Substitutions in a minibinder designed against a MerR-family regulator

The target was a MerR-family transcriptional regulator from Lentilactobacillus, or possibly one domain of it.

Target sequence: MAETNSEHRYTLSEFSRIVNLPIPTIHAYERQRIIKAHSSDGSRRIFTDEDVDWVKCLVHLKAAGMSLQDIQEYVAWQDLGDDTIPNRVSLLERTRDEFVKKNQRILQHLQVVDDRIAWYQAKESGEADGSEPFAQYVKDRGHTE

Starting binder sequence: SSAFASRNSSPRTRRRISDLFSRWGRLTPRFDAAAAEVGEDEEAYERILRAVDEARAIFLRRLRRALKQ

This is the structural model for those sequences.
């Protein structure tokens, strides 16, 4: 767990390699304030283990479907302190619900492919009537096209 | 504490908060344009980041005030 302290300091180049993000992307995230920069020596940006952990989390949030605007809202609530935890939970709940719906649709597509495979295999083995339409095969198993 | 932040907020307060986020979001293209003009000049880029800090400080103050109403 990395929130206890910032024991390591990274240059921009080192940080970019560690989090696997191009430097222009890191610069954009800094301007949008979804990544904060530590300026411990005035003219240089210094990144910490906490920054690495946040970017790893951010990658997951984006993959789950949070828009740039949603992430900016999340960070703004974070910056205001613990009184905004309910706001952050609400954002995450919406993200989770939309992500679940997206994955259910993907699984439906996979089901159709799997049913097509099984339909052809049943025809090859003689297990099913070779004249059975795919739509009937799927219906008999309680699936949808 | 956190209840005053959104759940019990009036429609007027919710609109004000939404407007604040919209205004903040509209600043991003201006900072992106400024960053594109400075290229790899680190001092110029740091000036941009300080300008972002100033704009964000104003945004967060207004957001905090809206939450307390």
């Amino acid at each position: 767990m990395a929130e206890t302290n910032s024991e390591h300091r990274y240059t921009l180049s080192e940080f970019s390699r560690i989090v696997n993000l191009p430097i222009p992307t890191i610069h954009a995230y800094e301007r949008q304030r979804i990544i904060k920069a530590h300026s411990s020596d005035g003219s240089r940006r210094i990144f910490t283990d906490e920054d690495v952990d946040w970017v790893k989390c951010l990658v997951h949030l984006k993959a789950a479907g949070m828009s740039l605007q949603d992430i900016q809202e999340y960070v703004a609530w974070q910056d205001l302190g613990d009184d905004t935890i309910p706001n952050r939970v609400s954002l995450l709940e919406r993200t989770r619900d939309e992500f679940v719906k997206k994955n259910q649709r993907i699984l439906q597509h996979l089901q159709v492919v799997d049913d097509r495979i099984a339909w052809y295999q049943a025809k090859e083995s003689g297990e099913a009537d070779g004249s059975e339409p795919f739509a009937q095969y799927v219906k008999d198993r309680g699936h949808t096209e | 504490s956190s209840a005053f932040a959104s759940r019990n907020s009036s429609p007027r307060t919710r609109r004000r908060i939404s407007d604040l986020f919209s205004r903040w979001g509209r600043l991003t293209p201006r900072f992106d344009a400024a960053a594109a003009e400075v290229g790899e000049d680190e001092e110029a880029y740091e000036r941009i980041l300080r300008a972002v800090d100033e704009a964000r400080a104003i945004f967060l103050r207004r957001l905090r005030r809206a939450l307390k109403q």

All structures and outcomes below are computed predictions, and real binding may differ.

Round 1. L60H was made in the starting binder, the first parent (the best design so far). Leu60, in helix 2, rested against the target's Ala76, Asp79 and Leu80. The modelled interface deteriorated, and the substitution was dropped. The variant could not be placed on the target with confidence, perhaps because a polar ring suited this largely nonpolar patch poorly.

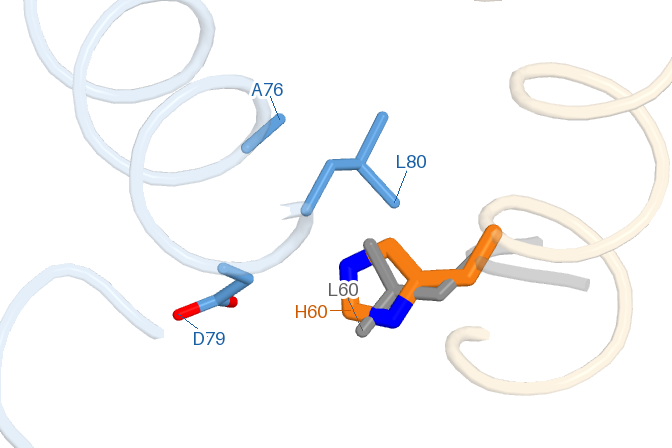
L60H beside target Ala76, Asp79 and Leu80, with the old side chain gray, the new one orange and target residues blue. Throughout, dashed lines are the polar contacts of just the one model drawn; a bond that most other predictions lack is treated as absent in the text.

Round 2. R56L and L67F both altered helix 2. Arg56 lay against target Arg33 and formed a salt bridge with Asp79, while Leu67 touched target Trp77. A large predicted loss followed, and neither was kept. No reliable binding arrangement emerged; removal of a polar partner for Asp79 or added bulk near Trp77 could have been responsible.

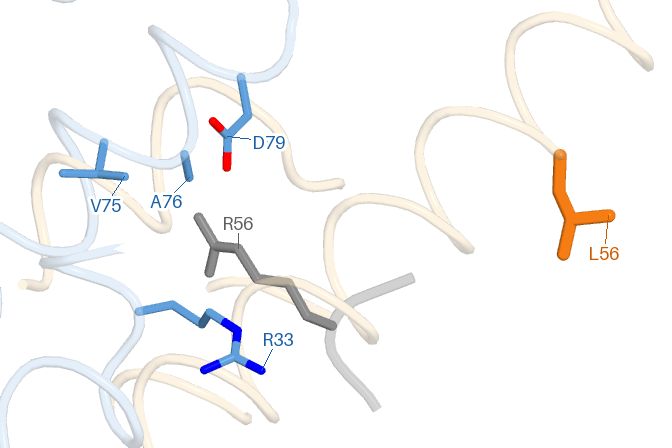
R56L, overlaid on the parent's pose, with target Arg33, Val75, Ala76 and Asp79.

Round 3. S1R replaced the binder's first residue, which had no persistent target contact. Predicted binding was essentially unchanged, and the parent stood. Arg1 found no regular partner either, which probably left its charge with little influence.

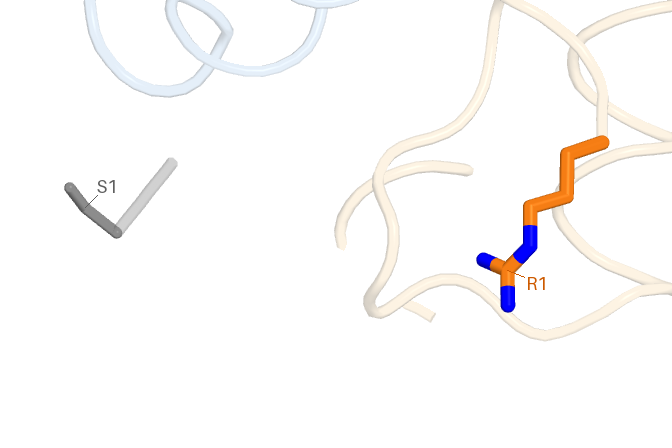
S1R, with the parent overlaid on the new pose and no target residue near enough to show.

Round 4. F21H changed a helix 1 residue that contacted target Glu73, Ala76 and Trp77. The modelled interface held about level, and Phe21 was retained. His21 kept Glu73 and Trp77 but not Ala76, and binder Trp24 gained contact with target Gln72. Another flat ring could apparently do much the same job.

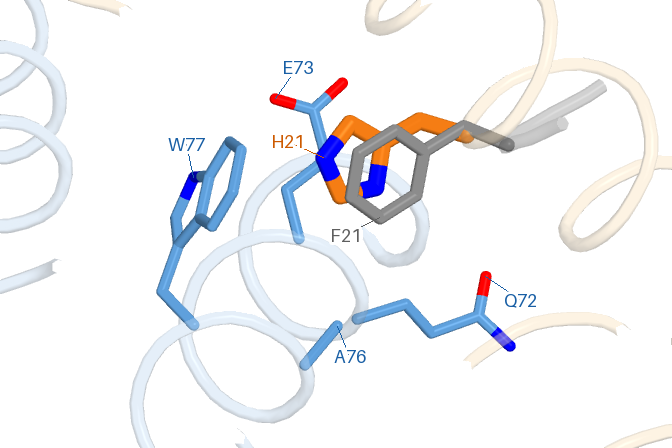
F21H with target Gln72, Glu73, Ala76 and Trp77.

Round 5. F59L removed a helix 2 ring that leaned on target Ala76. It made little predicted difference and was not adopted. Leu59 no longer touched the target consistently, while binder Arg7 gained a salt bridge to target Glu93. The ring's contact may have been minor, or its loss offset.

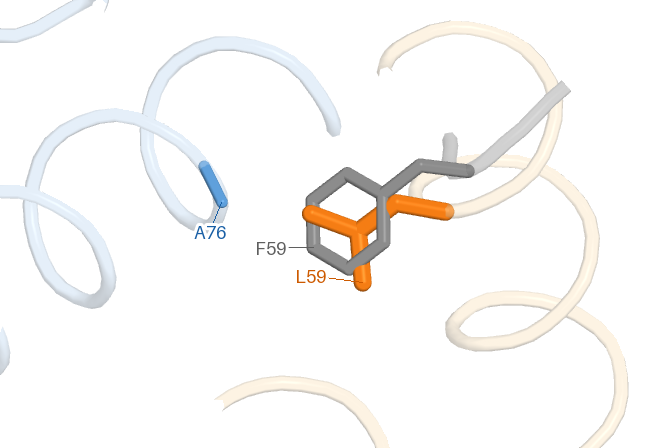
F59L with target Ala76.

Round 6. S6N fell in the binder's N-terminal loop, where Ser6 grazed target Asn87. The modelled interface improved, and this variant became the parent. Asn6 also only brushed Asn87, so the contacts did not explain the gain.

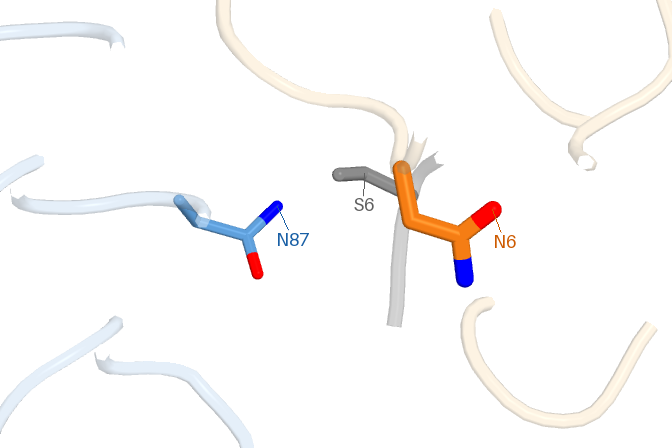
S6N with target Asn87.

Round 7. R7N and R64Q removed two positive charges. Loop residue Arg7 lightly touched target Ser90, and Arg64 in helix 2 rested on target Leu80. The pair was expected to hurt binding and was discarded. Asn7 lost its contact, while Gln64 stayed on Leu80. Binder Glu46 formed a salt bridge with target Arg45, but binder Arg56 came close to the similarly charged target Arg33. That repulsion may have contributed.

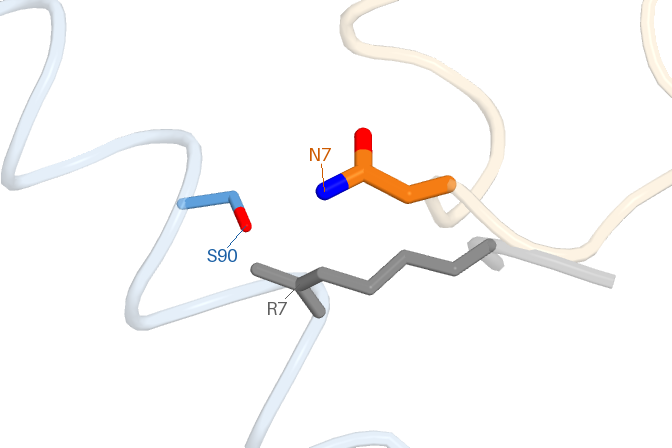
R7N with target Ser90.

Round 8. A5N and A35Q replaced a loop alanine that skimmed target Asn87 and a helix 1 alanine set against target Arg31. The result was a predicted loss, so the parent remained. Asn5 brushed Asn87 and Ser90, and Gln35 still met Arg31. Binder Thr28 gained a hydrogen bond to target Gln72, but Arg56 again neared target Arg33. Glutamine may have been too long for position 35, although its effect was not isolated.

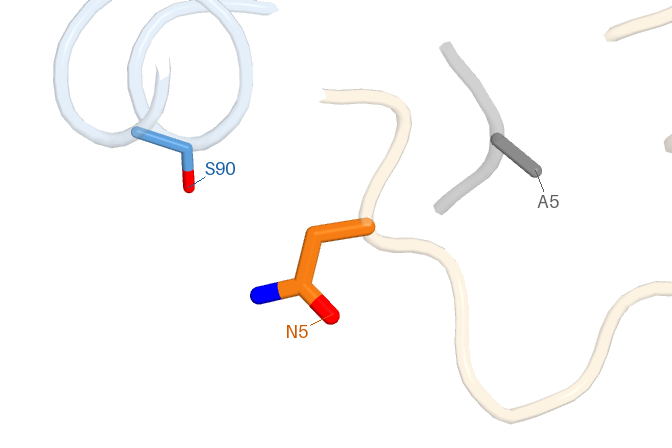
A5N, with the parent overlaid on the new pose, beside target Ser90.

Round 9. A35S was combined with L63F. Ala35 contacted target Arg31, and Leu63 in helix 2 contacted target Trp77 and Leu80. The modelled interface deteriorated sharply, and both were rejected. Ser35 added a hydrogen bond to Arg31, Phe63 additionally reached Ala76, and binder Trp24 met target Gln72. However, binder Phe21 lost Trp77 and Leu60 lost Leu80, suggesting that the larger ring disturbed its neighbours' packing.

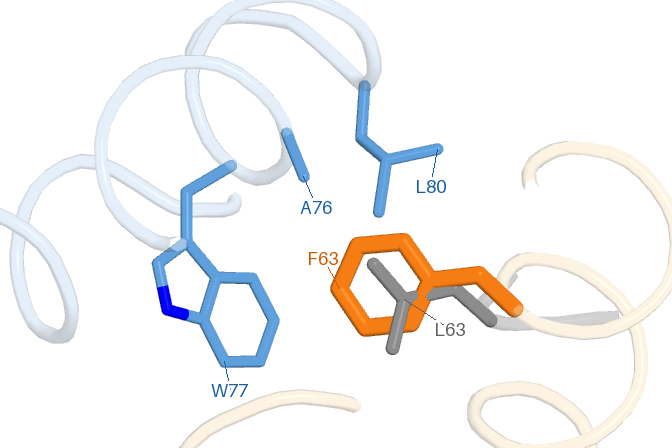
L63F with target Ala76, Trp77 and Leu80.

Round 10. A35M lengthened the side chain facing target Arg31. This single substitution produced a large predicted loss and was set aside. Met35 still touched Arg31, but binder Trp24 came away from target Arg33. As with glutamine, a long side chain may have held helix 1 off the target.

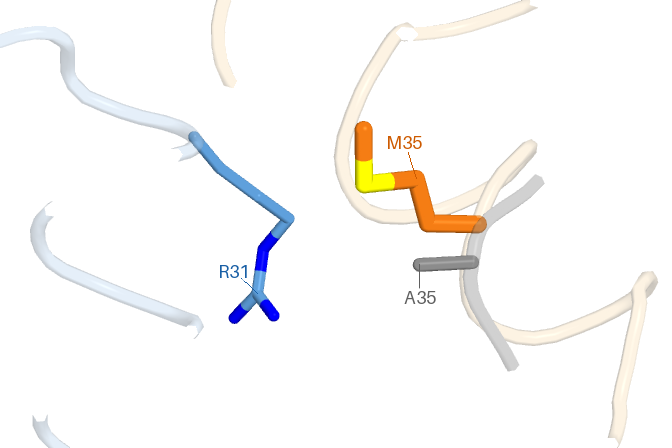
A35M with target Arg31.

Round 11. G25F and E46D were made together. Gly25 in helix 1 had no lasting target contact, and Glu46 in helix 2 only just reached target Arg45. The pair was expected to help binding, and the variant became the parent. Phe25 lay across target Gln69 and Gln72, binder Trp24 hydrogen-bonded to Gln72, and Asp46 lightly touched target Ser40 and Arg45. Covering unused surface and replacing a helix-destabilizing glycine were plausible benefits, but neither substitution was tested alone.

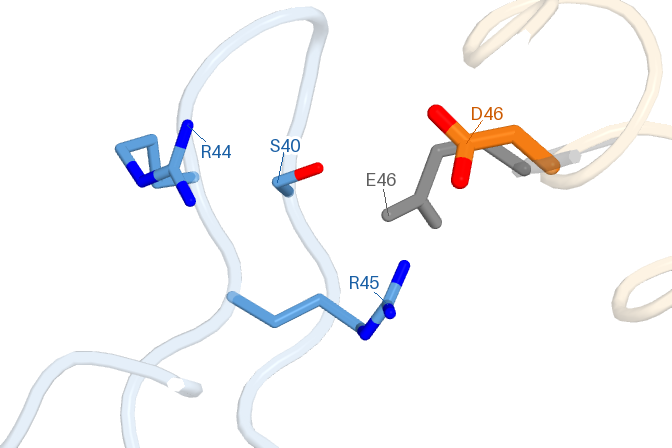
E46D with target Ser40, Arg44 and Arg45.

Round 12. F31Q replaced a helix 1 ring in marginal contact with target Arg31. Predicted binding fell steeply, and Phe31 stayed. Gln31 made no regular contact, and binder Asn6 lost its touch on target Asn87, as did Trp24 its hydrogen bond to Gln72. The ring may have mattered mainly by supporting the binder's own fold.

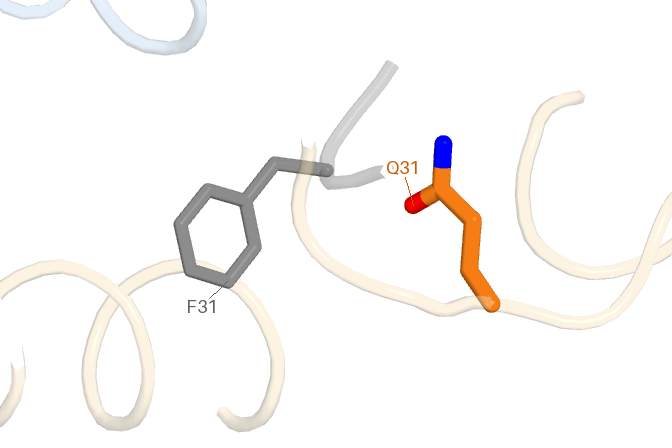
F31Q, with the parent overlaid on the new pose and no target residue near enough to show.

Round 13. F59Y accompanied L63F. Phe59 sat against target Ala76, and Leu63 against target Trp77 and Leu80. The modelled interface deteriorated greatly, leaving the parent in place. Tyr59 lost Ala76, Phe63 kept only Leu80, and the bond from binder Trp24 to Gln72 disappeared. Recurrence of a large loss with L63F pointed toward crowding at position 63, without establishing it.

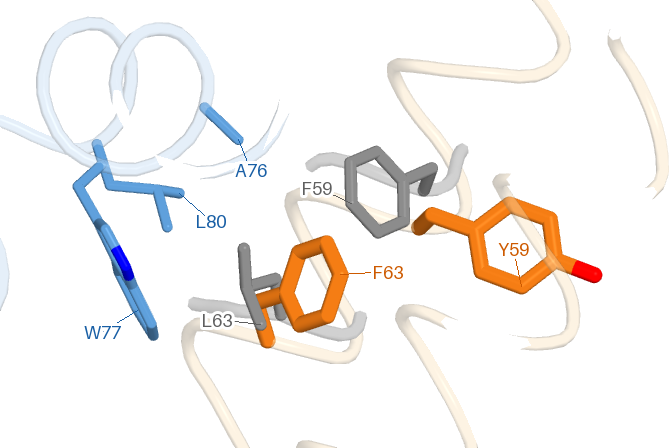
L63F and F59Y with target Ala76, Trp77 and Leu80.

Round 14. I17Y and V52D replaced Ile17, which touched target Trp77 from helix 1, and Val52, which touched target Arg33 from helix 2. A large predicted loss ruled the pair out. Tyr17 stayed on Trp77, and Asp52 formed a salt bridge with Arg33 while binder Asp53 lost its own. Binder Trp24 and Thr28 gained hydrogen bonds to Arg33 and Phe31 settled against Arg31, but the Asn6 contact and Trp24's bond to Gln72 were lost. The new polar contacts may not have repaid the cost of burying a charge or accommodating tyrosine.

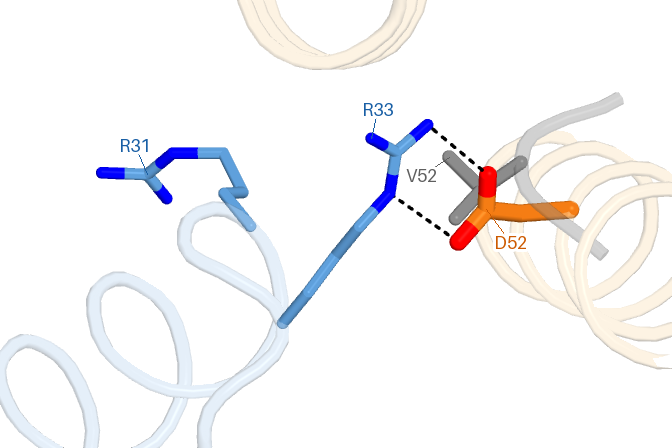
V52D with target Arg31 and Arg33.

Round 15. F25L was paired with V52T. Phe25 covered target Gln69 and Gln72, and Val52 met target Arg33. Together they were expected to hurt binding badly, and neither was carried forward. Leu25 reached only Gln69, and binder Trp24 lost its bond to Gln72. Thr52 hydrogen-bonded to Arg33, and binder Arg64 to the backbone of target Leu80. Reduced coverage at position 25, polarity at 52, or both probably outweighed these bonds.

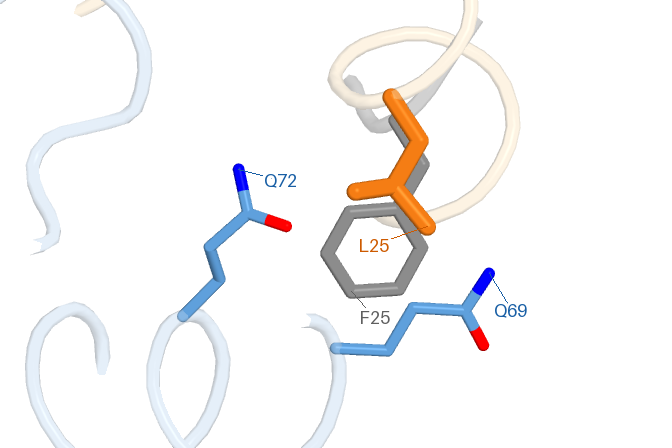
F25L with target Gln69 and Gln72.

Round 16. D53E and R56Y altered helix 2. Asp53 formed a salt bridge with target Arg33. Arg56 lay against Arg33 and paired with target Asp79, but sat near the positive target Lys36. The outcome was a predicted gain, giving a new parent. Glu53 kept the salt bridge and also packed along Arg33. Tyr56 contacted Arg33 and Asp79 and hydrogen-bonded to Asp79 and the backbone of target Val75. Binder Val52 gained target Arg31, although Trp24 lost its bond to Gln72. Tyrosine likely relieved repulsion while offering a polar group that leucine lacked, but the gain could not be divided between the substitutions.

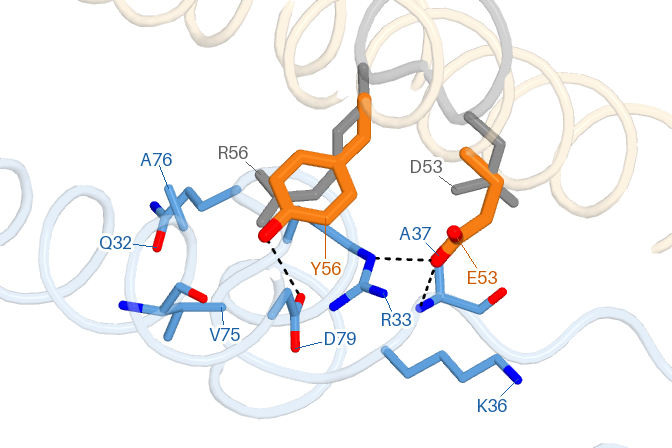
R56Y and D53E with target Gln32, Arg33, Lys36, Ala37, Val75, Ala76 and Asp79.

Round 17. F4L changed a loop residue with no sustained target contact. The prediction hardly moved, and the parent was retained. Leu4 likewise stayed clear, probably leaving the interface undisturbed.

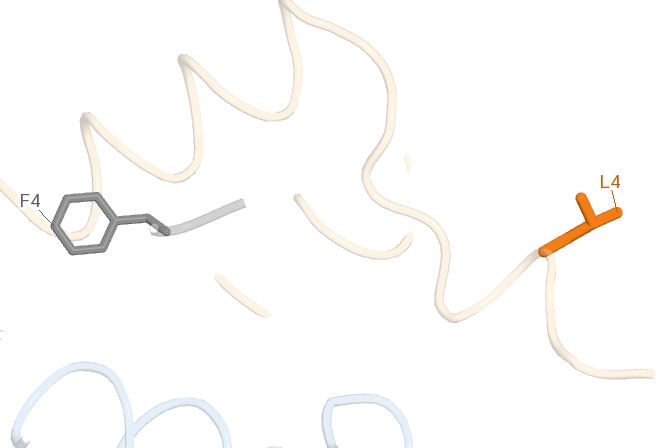
F4L, with the parent overlaid on the new pose and no target residue near enough to show.

The best design overall came from round 16 and carried S6N, G25F, E46D, D53E and R56Y. Its interface was modelled with confidence, and its predicted binding far exceeded that of the starting binder.

Final binder sequence: SSAFANRNSSPRTRRRISDLFSRWFRLTPRFDAAAAEVGEDEEAYDRILRAVEEAYAIFLRRLRRALKQ

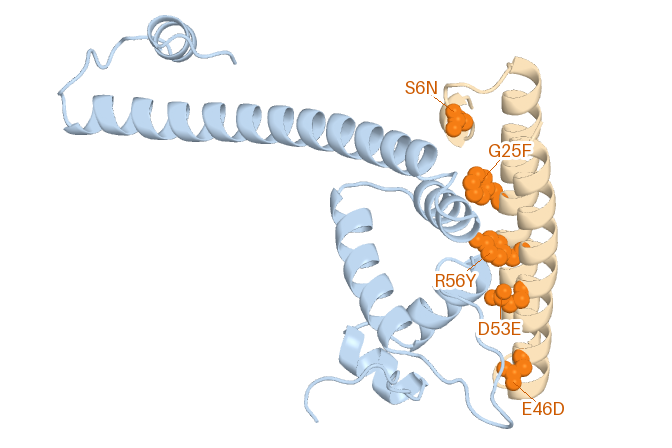
The final complex, with the target pale blue, the binder pale orange and substituted side chains as orange spheres.

Against target Ala76, Trp77 and Leu80, the predictions favored a nonpolar face built from binder Ile17, Phe21, Leu60, Leu63 and Leu67. Histidine was tolerated at 21 but not at 60, and leucine was tolerated at 59. Around target Arg31, Arg33 and Arg45, they favored acidic residues at binder positions 32, 53 and 46, respectively, with packing from Trp24, Tyr45, Leu49 and Val52. The best design also placed a neutral, hydrogen-bonding ring at 56, between Arg33 and Asp79, and an aromatic ring at 25 over Gln69 and Gln72. Asparagine was preferred to serine at 6, for unclear reasons.

The clearest changes to avoid, according to the predictions, were a long side chain at 35 and glutamine in place of Phe31. Larger rings at 17, 63 or 67 and polar residues at 52 were also suspect, though tested only in pairs. Extra hydrogen bonds or salt bridges did not by themselves make a better modelled interface.